A methionine in one of the target's helices stands out at this site, where three side chains of the starting binder gather around it. The target is a YheU family protein, possibly just one domain of it, and the binder is a nanobody.

Target: MSGRFIEVPYRMLPADTLDALLEGFVTREGYDTTDEGEGMTAWVRELKRQLERGELLIAHDLQTESTEVMTLAQWRAFGRELADDEEEG

Starting binder: QVQLQESGGGLVQAGGSLRLSCAASERTLLHYIMGWFRQAPGREREFLAQILMAFGYPYYAESVKDRTTISRDNAKNTVYLEMNNLNADDTGIYFCAARRLGTVGDDGRLVYWGQGTQVTVSS

Computed backbone of the complex, before any changes:
Amino acid sequence: MSGRFIEVPYRMLPADTLDALLEGFVTREGYDTTDEGEGMTAWVRELKRQLERGELLIAHDLQTESTEVMTLAQWRAFGRELADDEEEG
Amino acid sequence: QVQLQESGGGLVQAGGSLRLSCAASERTLLHYIMGWFRQAPGREREFLAQILMAFGYPYYAESVKDRTTISRDNAKNTVYLEMNNLNADDTGIYFCAARRLGTVGDDGRLVYWGQGTQVTVSS
């Protein structure tokens, strides 16, 4: 179902929503944040730069209504997997 | 191929309000950013507002932000534009546009345009 996932333009998300998504990504990837939030803030800032460069993107699953950060490589791998399994309608 | 049909144009008094609708032929608009543009005679097409249909988050041109509202009804595959405190500079053809978001394996590049609806602000 190639239309199930969409790329959400990060600039159209509310700032609090974007920050929460990036913080979740930092935690999920196991980044070191032990500096009482200074580490988290620094990582979120770097991830915003990666969004600007196109190295990260925001994906939204229309079926589950979940929204996640992923790398461009993860996104493209998803595309190859779905194309291999999808039948033409 | 998305077909877009604007309605609600016509003659409006200065100081009044513009209320436009745009209905789309798609089964769902959740894959789209929907937007409104306008074109005054002799000028380039001007962006007014857009809305991320899956979420409802709007984005507005600074020049009209304080008097403009874009909204959506996903059940009706329709997007709306309200603009208040109209003046003669708001006269022009108003266009609905649909831009498909990227999906897995498809980066989304096409913009579909409606035929436009004339709005004329008098006196």

Numbering runs sequentially along each chain, not by an antibody scheme. Every structure and binding outcome here is predicted, not measured. Each mutant is built on and compared with the reference, the best design so far, and all replacements are in the binder.

## Mutant 1

Q: Does F55N push predicted affinity up or down?

A: Far down. In CDR2, F55 rests against the target's strand residues V8 and H60, whereas the mutant yields no reliable binding pose. A small polar amide probably cannot replace the ring's greasy surface.

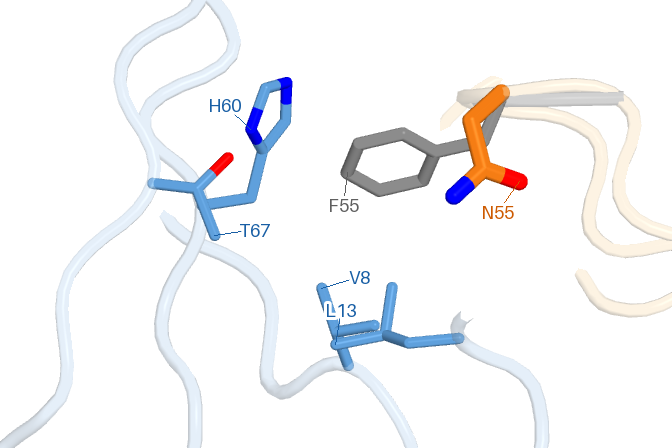
F55N laid onto the reference pose near target V8, L13, H60 and T67, with the old side chain gray, the new one orange and target residues blue. In every panel, a dashed line is a polar contact in that particular model; some don't hold up in repeat predictions, and the text doesn't count them.

## Mutant 2

Q: Does H31R/G102P improve the modelled fit to the target?

A: Yes, predicted binding improves, and this becomes the reference. In CDR1, H31 touched target G3, I6 and L62 and hydrogen-bonded to G3's backbone; R31 only packs against G3. In CDR3, P102 keeps glycine's backbone hydrogen bond to target E7 and adds packing there, while binder V104 gains a backbone bond to target F5. Proline may steady the loop, but neither replacement is tested alone.

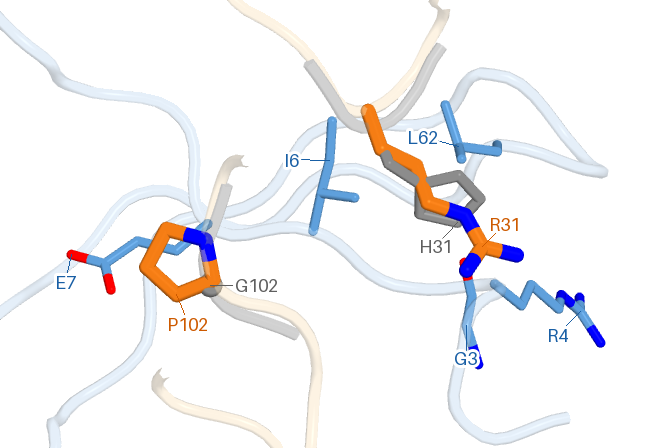
H31R/G102P near target G3, I6, E7 and L62.

## Mutant 3

Q: Does R31W/Y57M compromise predicted binding?

A: Yes, severely. W31 trades target G3 for I6, V8 and H60, and M57 in CDR2 adds target M12 to tyrosine's L13 and P14 contacts. The pose shifts, however, and binder I33, Q50 and F55 part from target P9, M12 and V8, respectively. The new contacts seem to come at the expense of established ones.

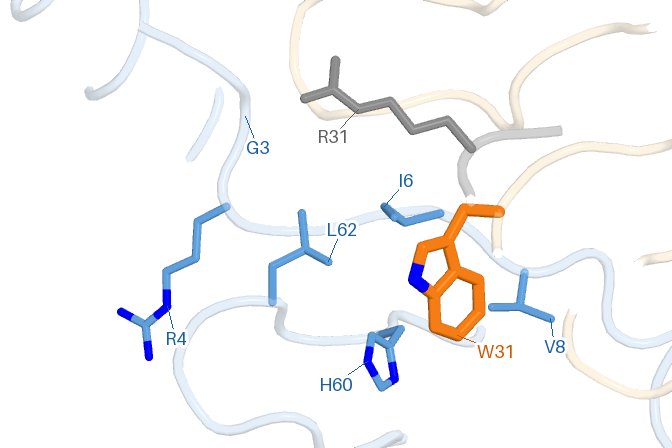
R31W near target G3, I6, V8 and H60.

## Mutant 4

Q: Does I33V/L101S sacrifice computed binding strength?

A: Yes, heavily, and no credible pose remains. I33 in CDR1 covered target P9 and M12, and L101 in CDR3 covered I6 and P9. Shrinking both, and making one polar, probably strips too much hydrophobic surface from around P9.

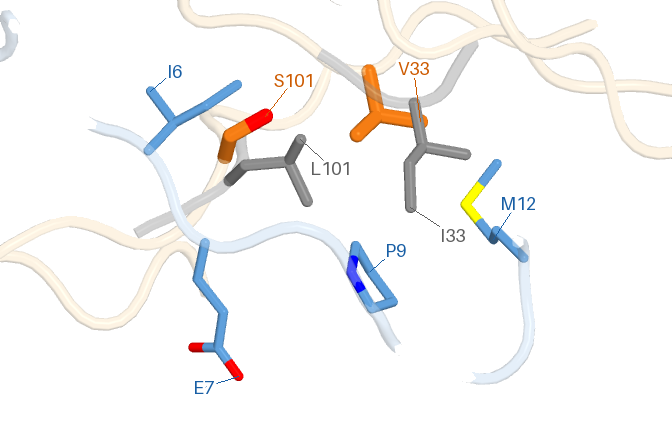
I33V/L101S near target I6, P9 and M12.

## Mutant 5

Q: Should I51S bind worse than the reference?

A: Yes, it is predicted to. I51 in CDR2 only grazes target M12, and serine makes no lasting contact. Binder I33 also loses target P9, so isoleucine may matter by supporting its neighbors.

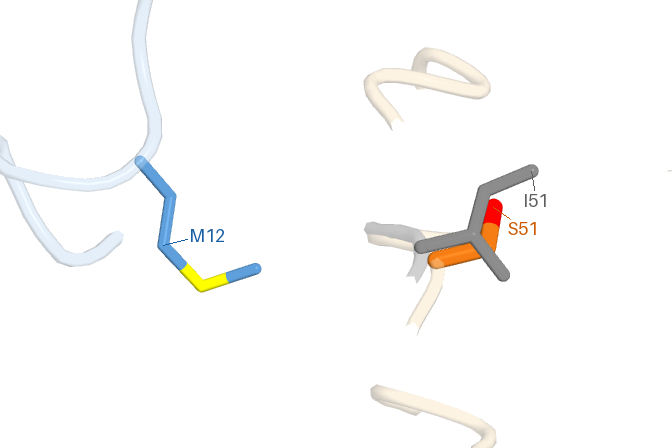
I51S near target M12.

## Mutant 6

Q: Which way does R99E move predicted affinity?

A: Up, and this mutant is the new reference. Neither arginine nor glutamate at this CDR3 position touches the target steadily, though binder T103 gains packing against target F5. The contacts do not reveal why reversing the charge helps.

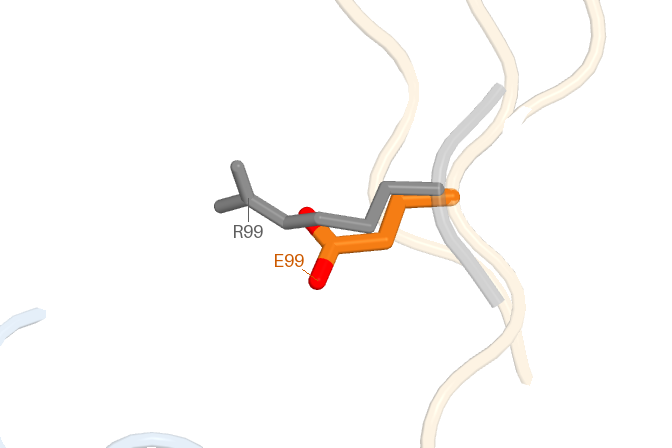
R99E, with no target residue close enough to draw.

## Mutant 7

Q: Does G105E improve complementarity in the model?

A: Yes, predicted binding improves, so E105 joins the reference. Glycine in CDR3 merely brushed target G79; glutamate lies against S2 and hydrogen-bonds to the backbone of G3. Securing the target's N-terminus apparently outweighs the packing lost between binder P102 and target E7, and between binder T103 and target F5 and I6.

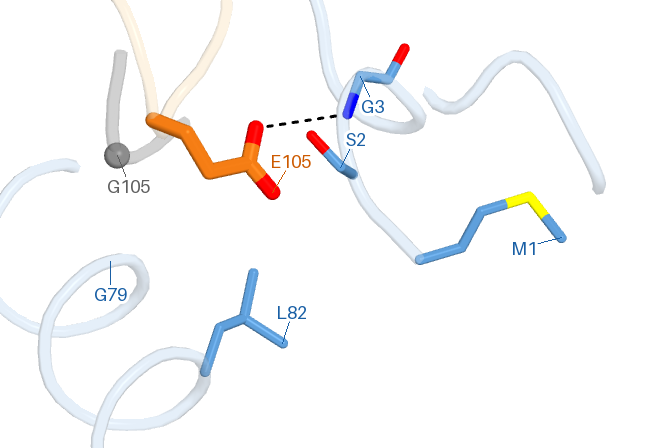
G105E near target S2, G3 and G79.

## Mutant 8

Q: Is Y59F/E105R expected to compromise binding?

A: Yes. Position 59 in CDR2 skims target M12 with either ring. R105 keeps target S2 and adds G79 and a salt bridge to E86, but gives up the G3 hydrogen bond. That loss is a plausible cause, though Y59F may contribute.

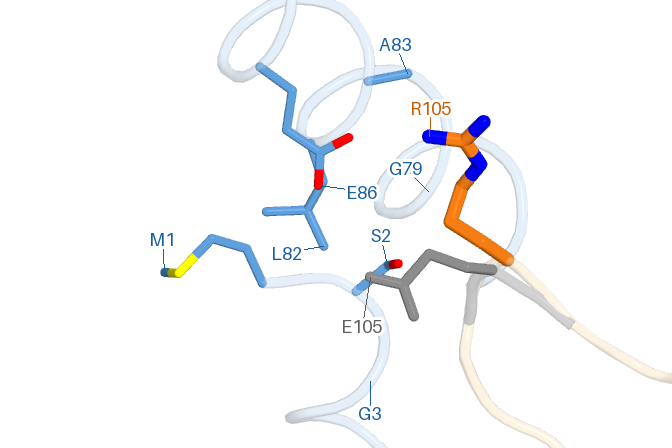
E105R near target S2, G3, G79 and E86.

## Mutant 9

Q: Does L101Y/P102M cost predicted binding strength?

A: Yes, a great deal. L101 touches target P9, whereas Y101 spreads over I6, V8 and P9. M102 keeps the backbone bond to target E7 and packs against it, but binder L52 loses target V8. Crowding by the ring or a looser loop without proline could be responsible.

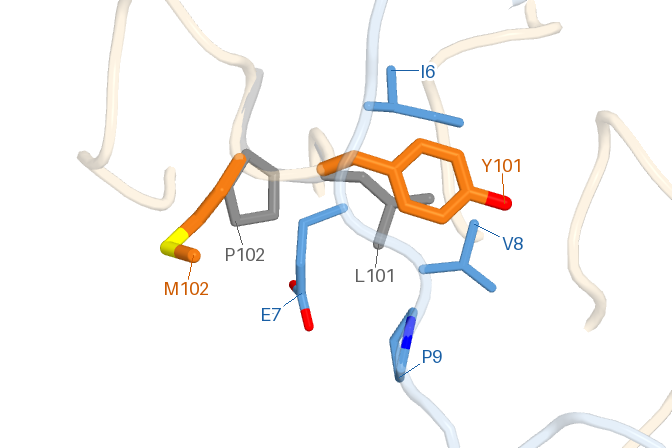
L101Y/P102M near target I6, E7, V8 and P9.

## Mutant 10

Q: Would L30R be expected to bind worse than the reference?

A: No, about the same, and the reference stays. L30 in CDR1 hardly reaches target I6 and L62. Arginine packs against L62, hydrogen-bonds to its backbone and forms a salt bridge with target E65. Such peripheral bonds may only repay the cost of shedding water.

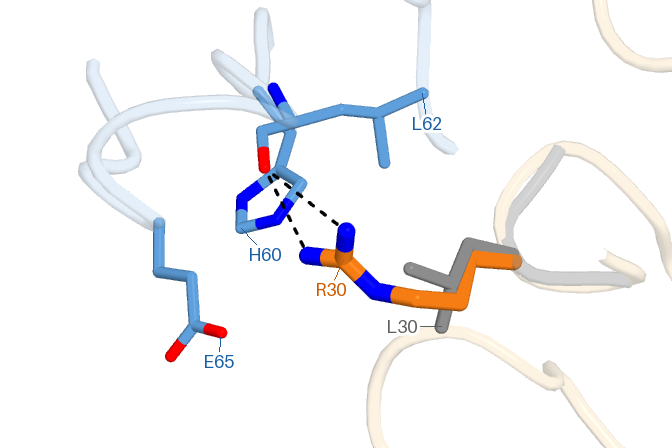
L30R near target H60, L62 and E65.

## Mutant 11

Q: Does L30E/I33L raise or lower predicted affinity?

A: Neither, it seems, so it is not carried forward. E30 is as marginal as leucine was, and L33 keeps target M12 but loses P9. Binder Q50 swaps M12 for a hydrogen bond to target R11, while binder Y59 settles against M12. The gains and losses may cancel.

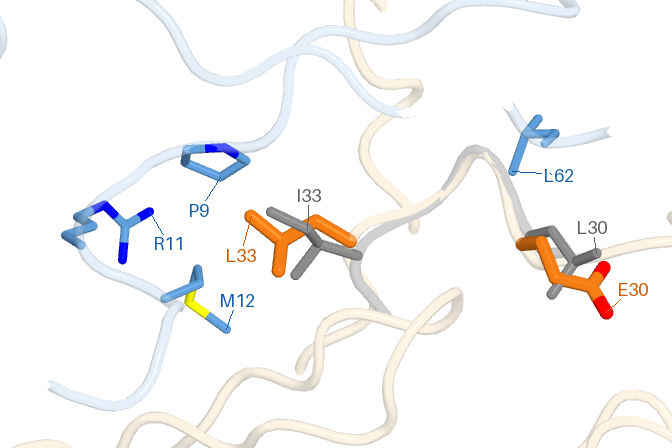
L30E/I33L near target P9, R11, M12 and L62.

## Mutant 12

Q: Does F55Y improve the modelled interface?

A: No, predicted binding worsens sharply. Tyrosine keeps target V8 and H60 and adds hydrogen bonds to H60 and T67. Binder P102 and T103 gain packing, but binder V104 loses both its backbone bond and its packing with target F5. Accommodating the hydroxyl may pull CDR3 out of place.

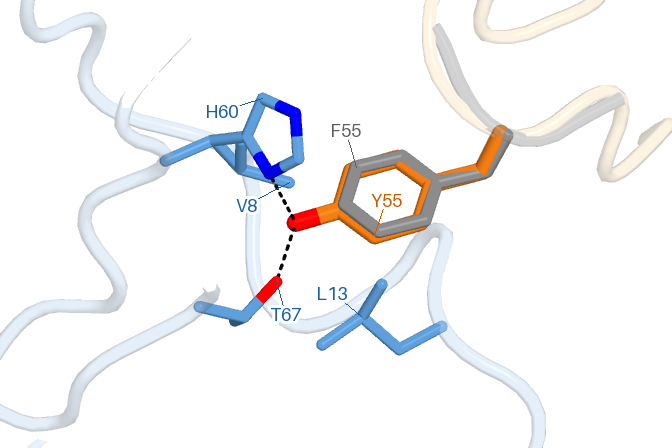
F55Y near target V8, H60 and T67.

## Mutant 13

Q: Does E105I compromise computed binding?

A: Yes. Isoleucine still touches target S2, but its side chain cannot hydrogen-bond to the G3 backbone. This single replacement suggests that the bond is much of glutamate's value.

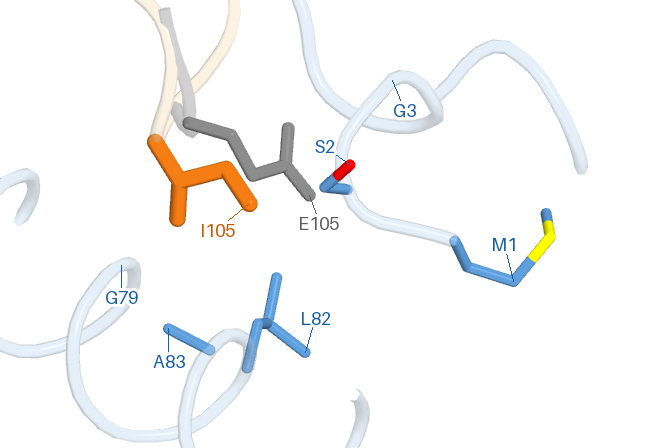
E105I near target S2, G3 and G79.

## Mutant 14

Q: Is binding strength predicted to be sacrificed by L52Y/V104F?

A: Yes, by a wide margin, with no dependable pose. L52 in CDR2 sat against target V8 and M12, while V104 nestled among F5, W75 and F78. Either spot, or both, may be too tight for an aromatic ring.

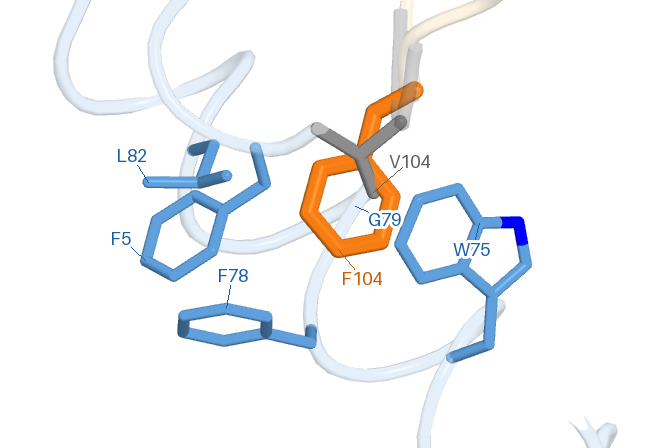
V104F near target F5, W75 and F78.

## Mutant 15

Q: Should L101W bind worse than the reference?

A: Yes, far worse by prediction. Leucine lay against target P9, and with tryptophan no convincing pose emerges. Together with the tyrosine mutant, this suggests little room for large rings here.

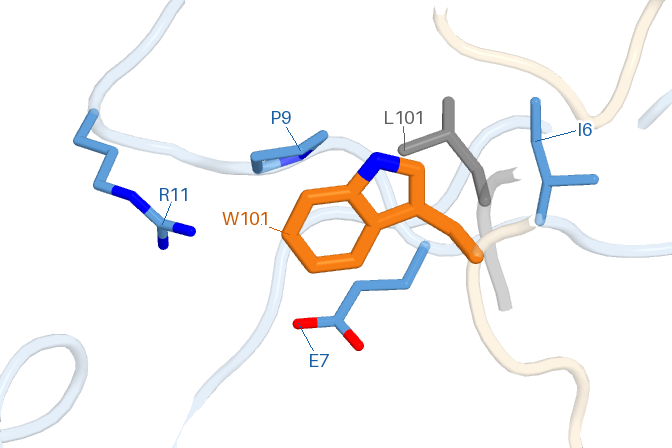
L101W near target I6, E7 and P9.

## Mutant 16

Q: Does I33V/Q50F send predicted affinity up or down?

A: Down. V33 keeps target M12 but loses P9, and F50 in CDR2 only skims the M12 that glutamine packed against. Binder L52 also loses target V8, although binder L30 gains target L62. A looser grip around M12 may explain the decline.

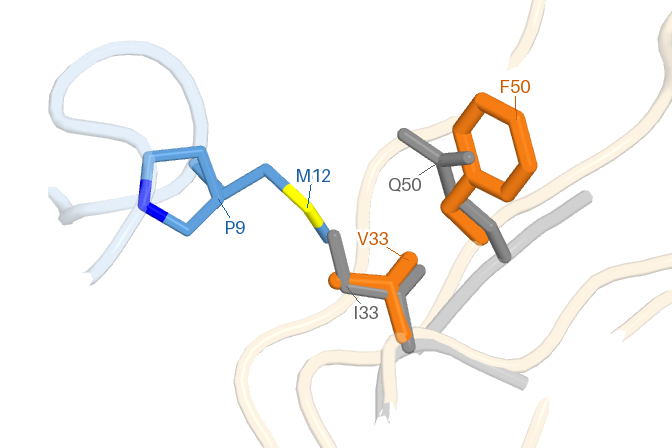
I33V/Q50F near target P9 and M12.

## Mutant 17

Q: Does R31K give a better fit in the model?

A: No, predicted binding is essentially unchanged, and arginine stays. R31 now rests against target I6, while lysine only brushes G3, I6 and L62. Binder P102 regains packing with target E7 as binder L52 loses target V8. Arginine's own contact appears to matter little.

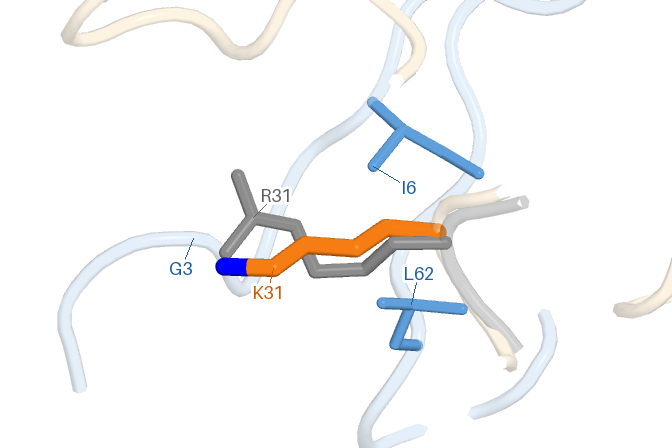
R31K near target G3, I6 and L62.

## Mutant 18

Q: Does Y57K/E105D compromise predicted binding?

A: Yes, greatly. K57 scarcely touches target L13 and P14, which tyrosine covered. The shorter D105 loses target S2 and the G3 bond, and sits near the like charge of target E86. Both replacements plausibly hurt, even though binder F55 picks up L13.

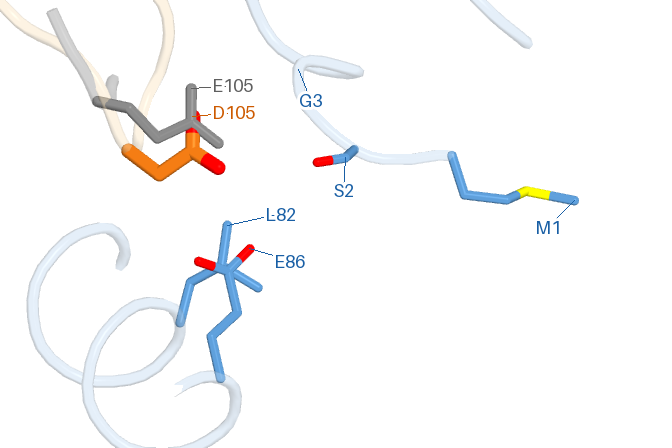
E105D near target S2, G3 and E86.

## Mutant 19

Q: Does R31G/F55L sacrifice computed binding strength?

A: No, strength is about preserved, and the reference stands. G31 keeps only a trace of arginine's contact with target I6, and L55 holds target H60 but not V8. Binder L30 and P102 gain packing with target L62 and E7, perhaps compensating. Leucine's nonpolar surface seems adequate in this pairing.

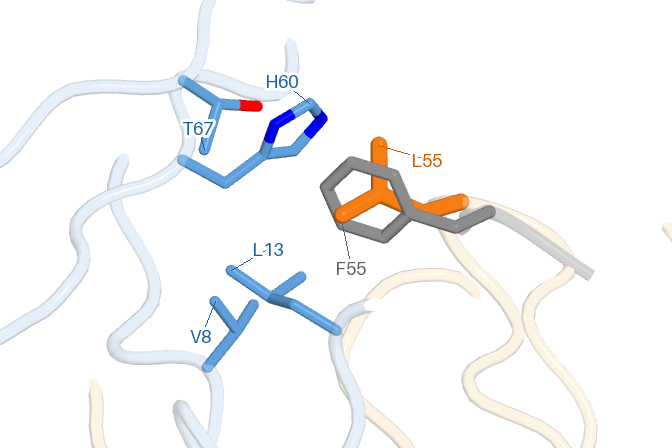
F55L near target V8, L13 and H60.

## The resulting design

The best design overall is mutant 7, carrying H31R/R99E/G102P/G105E. It is predicted to bind far better than the starting binder, with a confidently modelled interface.

Final binder: QVQLQESGGGLVQAGGSLRLSCAASERTLLRYIMGWFRQAPGREREFLAQILMAFGYPYYAESVKDRTTISRDNAKNTVYLEMNNLNADDTGIYFCAAERLPTVEDDGRLVYWGQGTQVTVSS

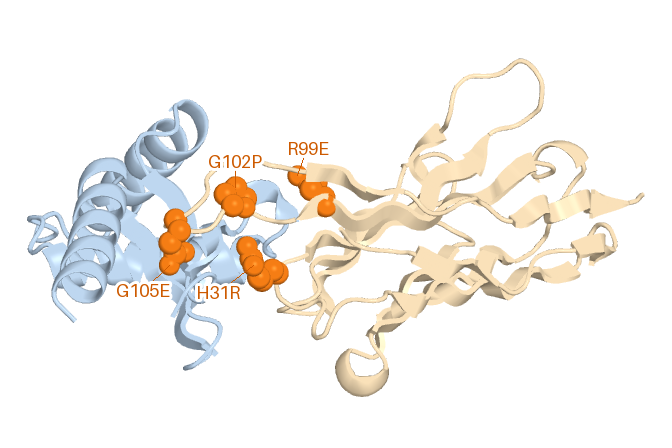
The final complex, with the target pale blue, the binder pale orange and side chains that differ from the start as orange spheres.

## What this target wants

The predictions favor a CDR3 that runs along the target's N-terminal strand, with binder P102 and V104 making backbone bonds to target E7 and F5. They favor compact hydrophobic side chains there: leucine at 101 against target P9, and valine at 104 among target F5, W75 and F78. Glutamate does best at 105, reaching the backbone of target G3, and also beats arginine at 99 without a steady contact.

Around target V8, P9 and M12, the favored binder residues are I33, Q50 and L52, with I51 in apparent support. Position 55 prefers a nonpolar side chain against target H60, and Y57 covers target L13 and P14. Binder positions 30 and 31 are more forgiving.

The predictions argue against asparagine or tyrosine at 55, serine at 51, tryptophan at 101 and isoleucine at 105. Large rings at 31, 50, 52 and 104 are also suspect, though each is tried only alongside another replacement. Extra contacts are no guarantee of better predicted binding, especially when they displace existing ones.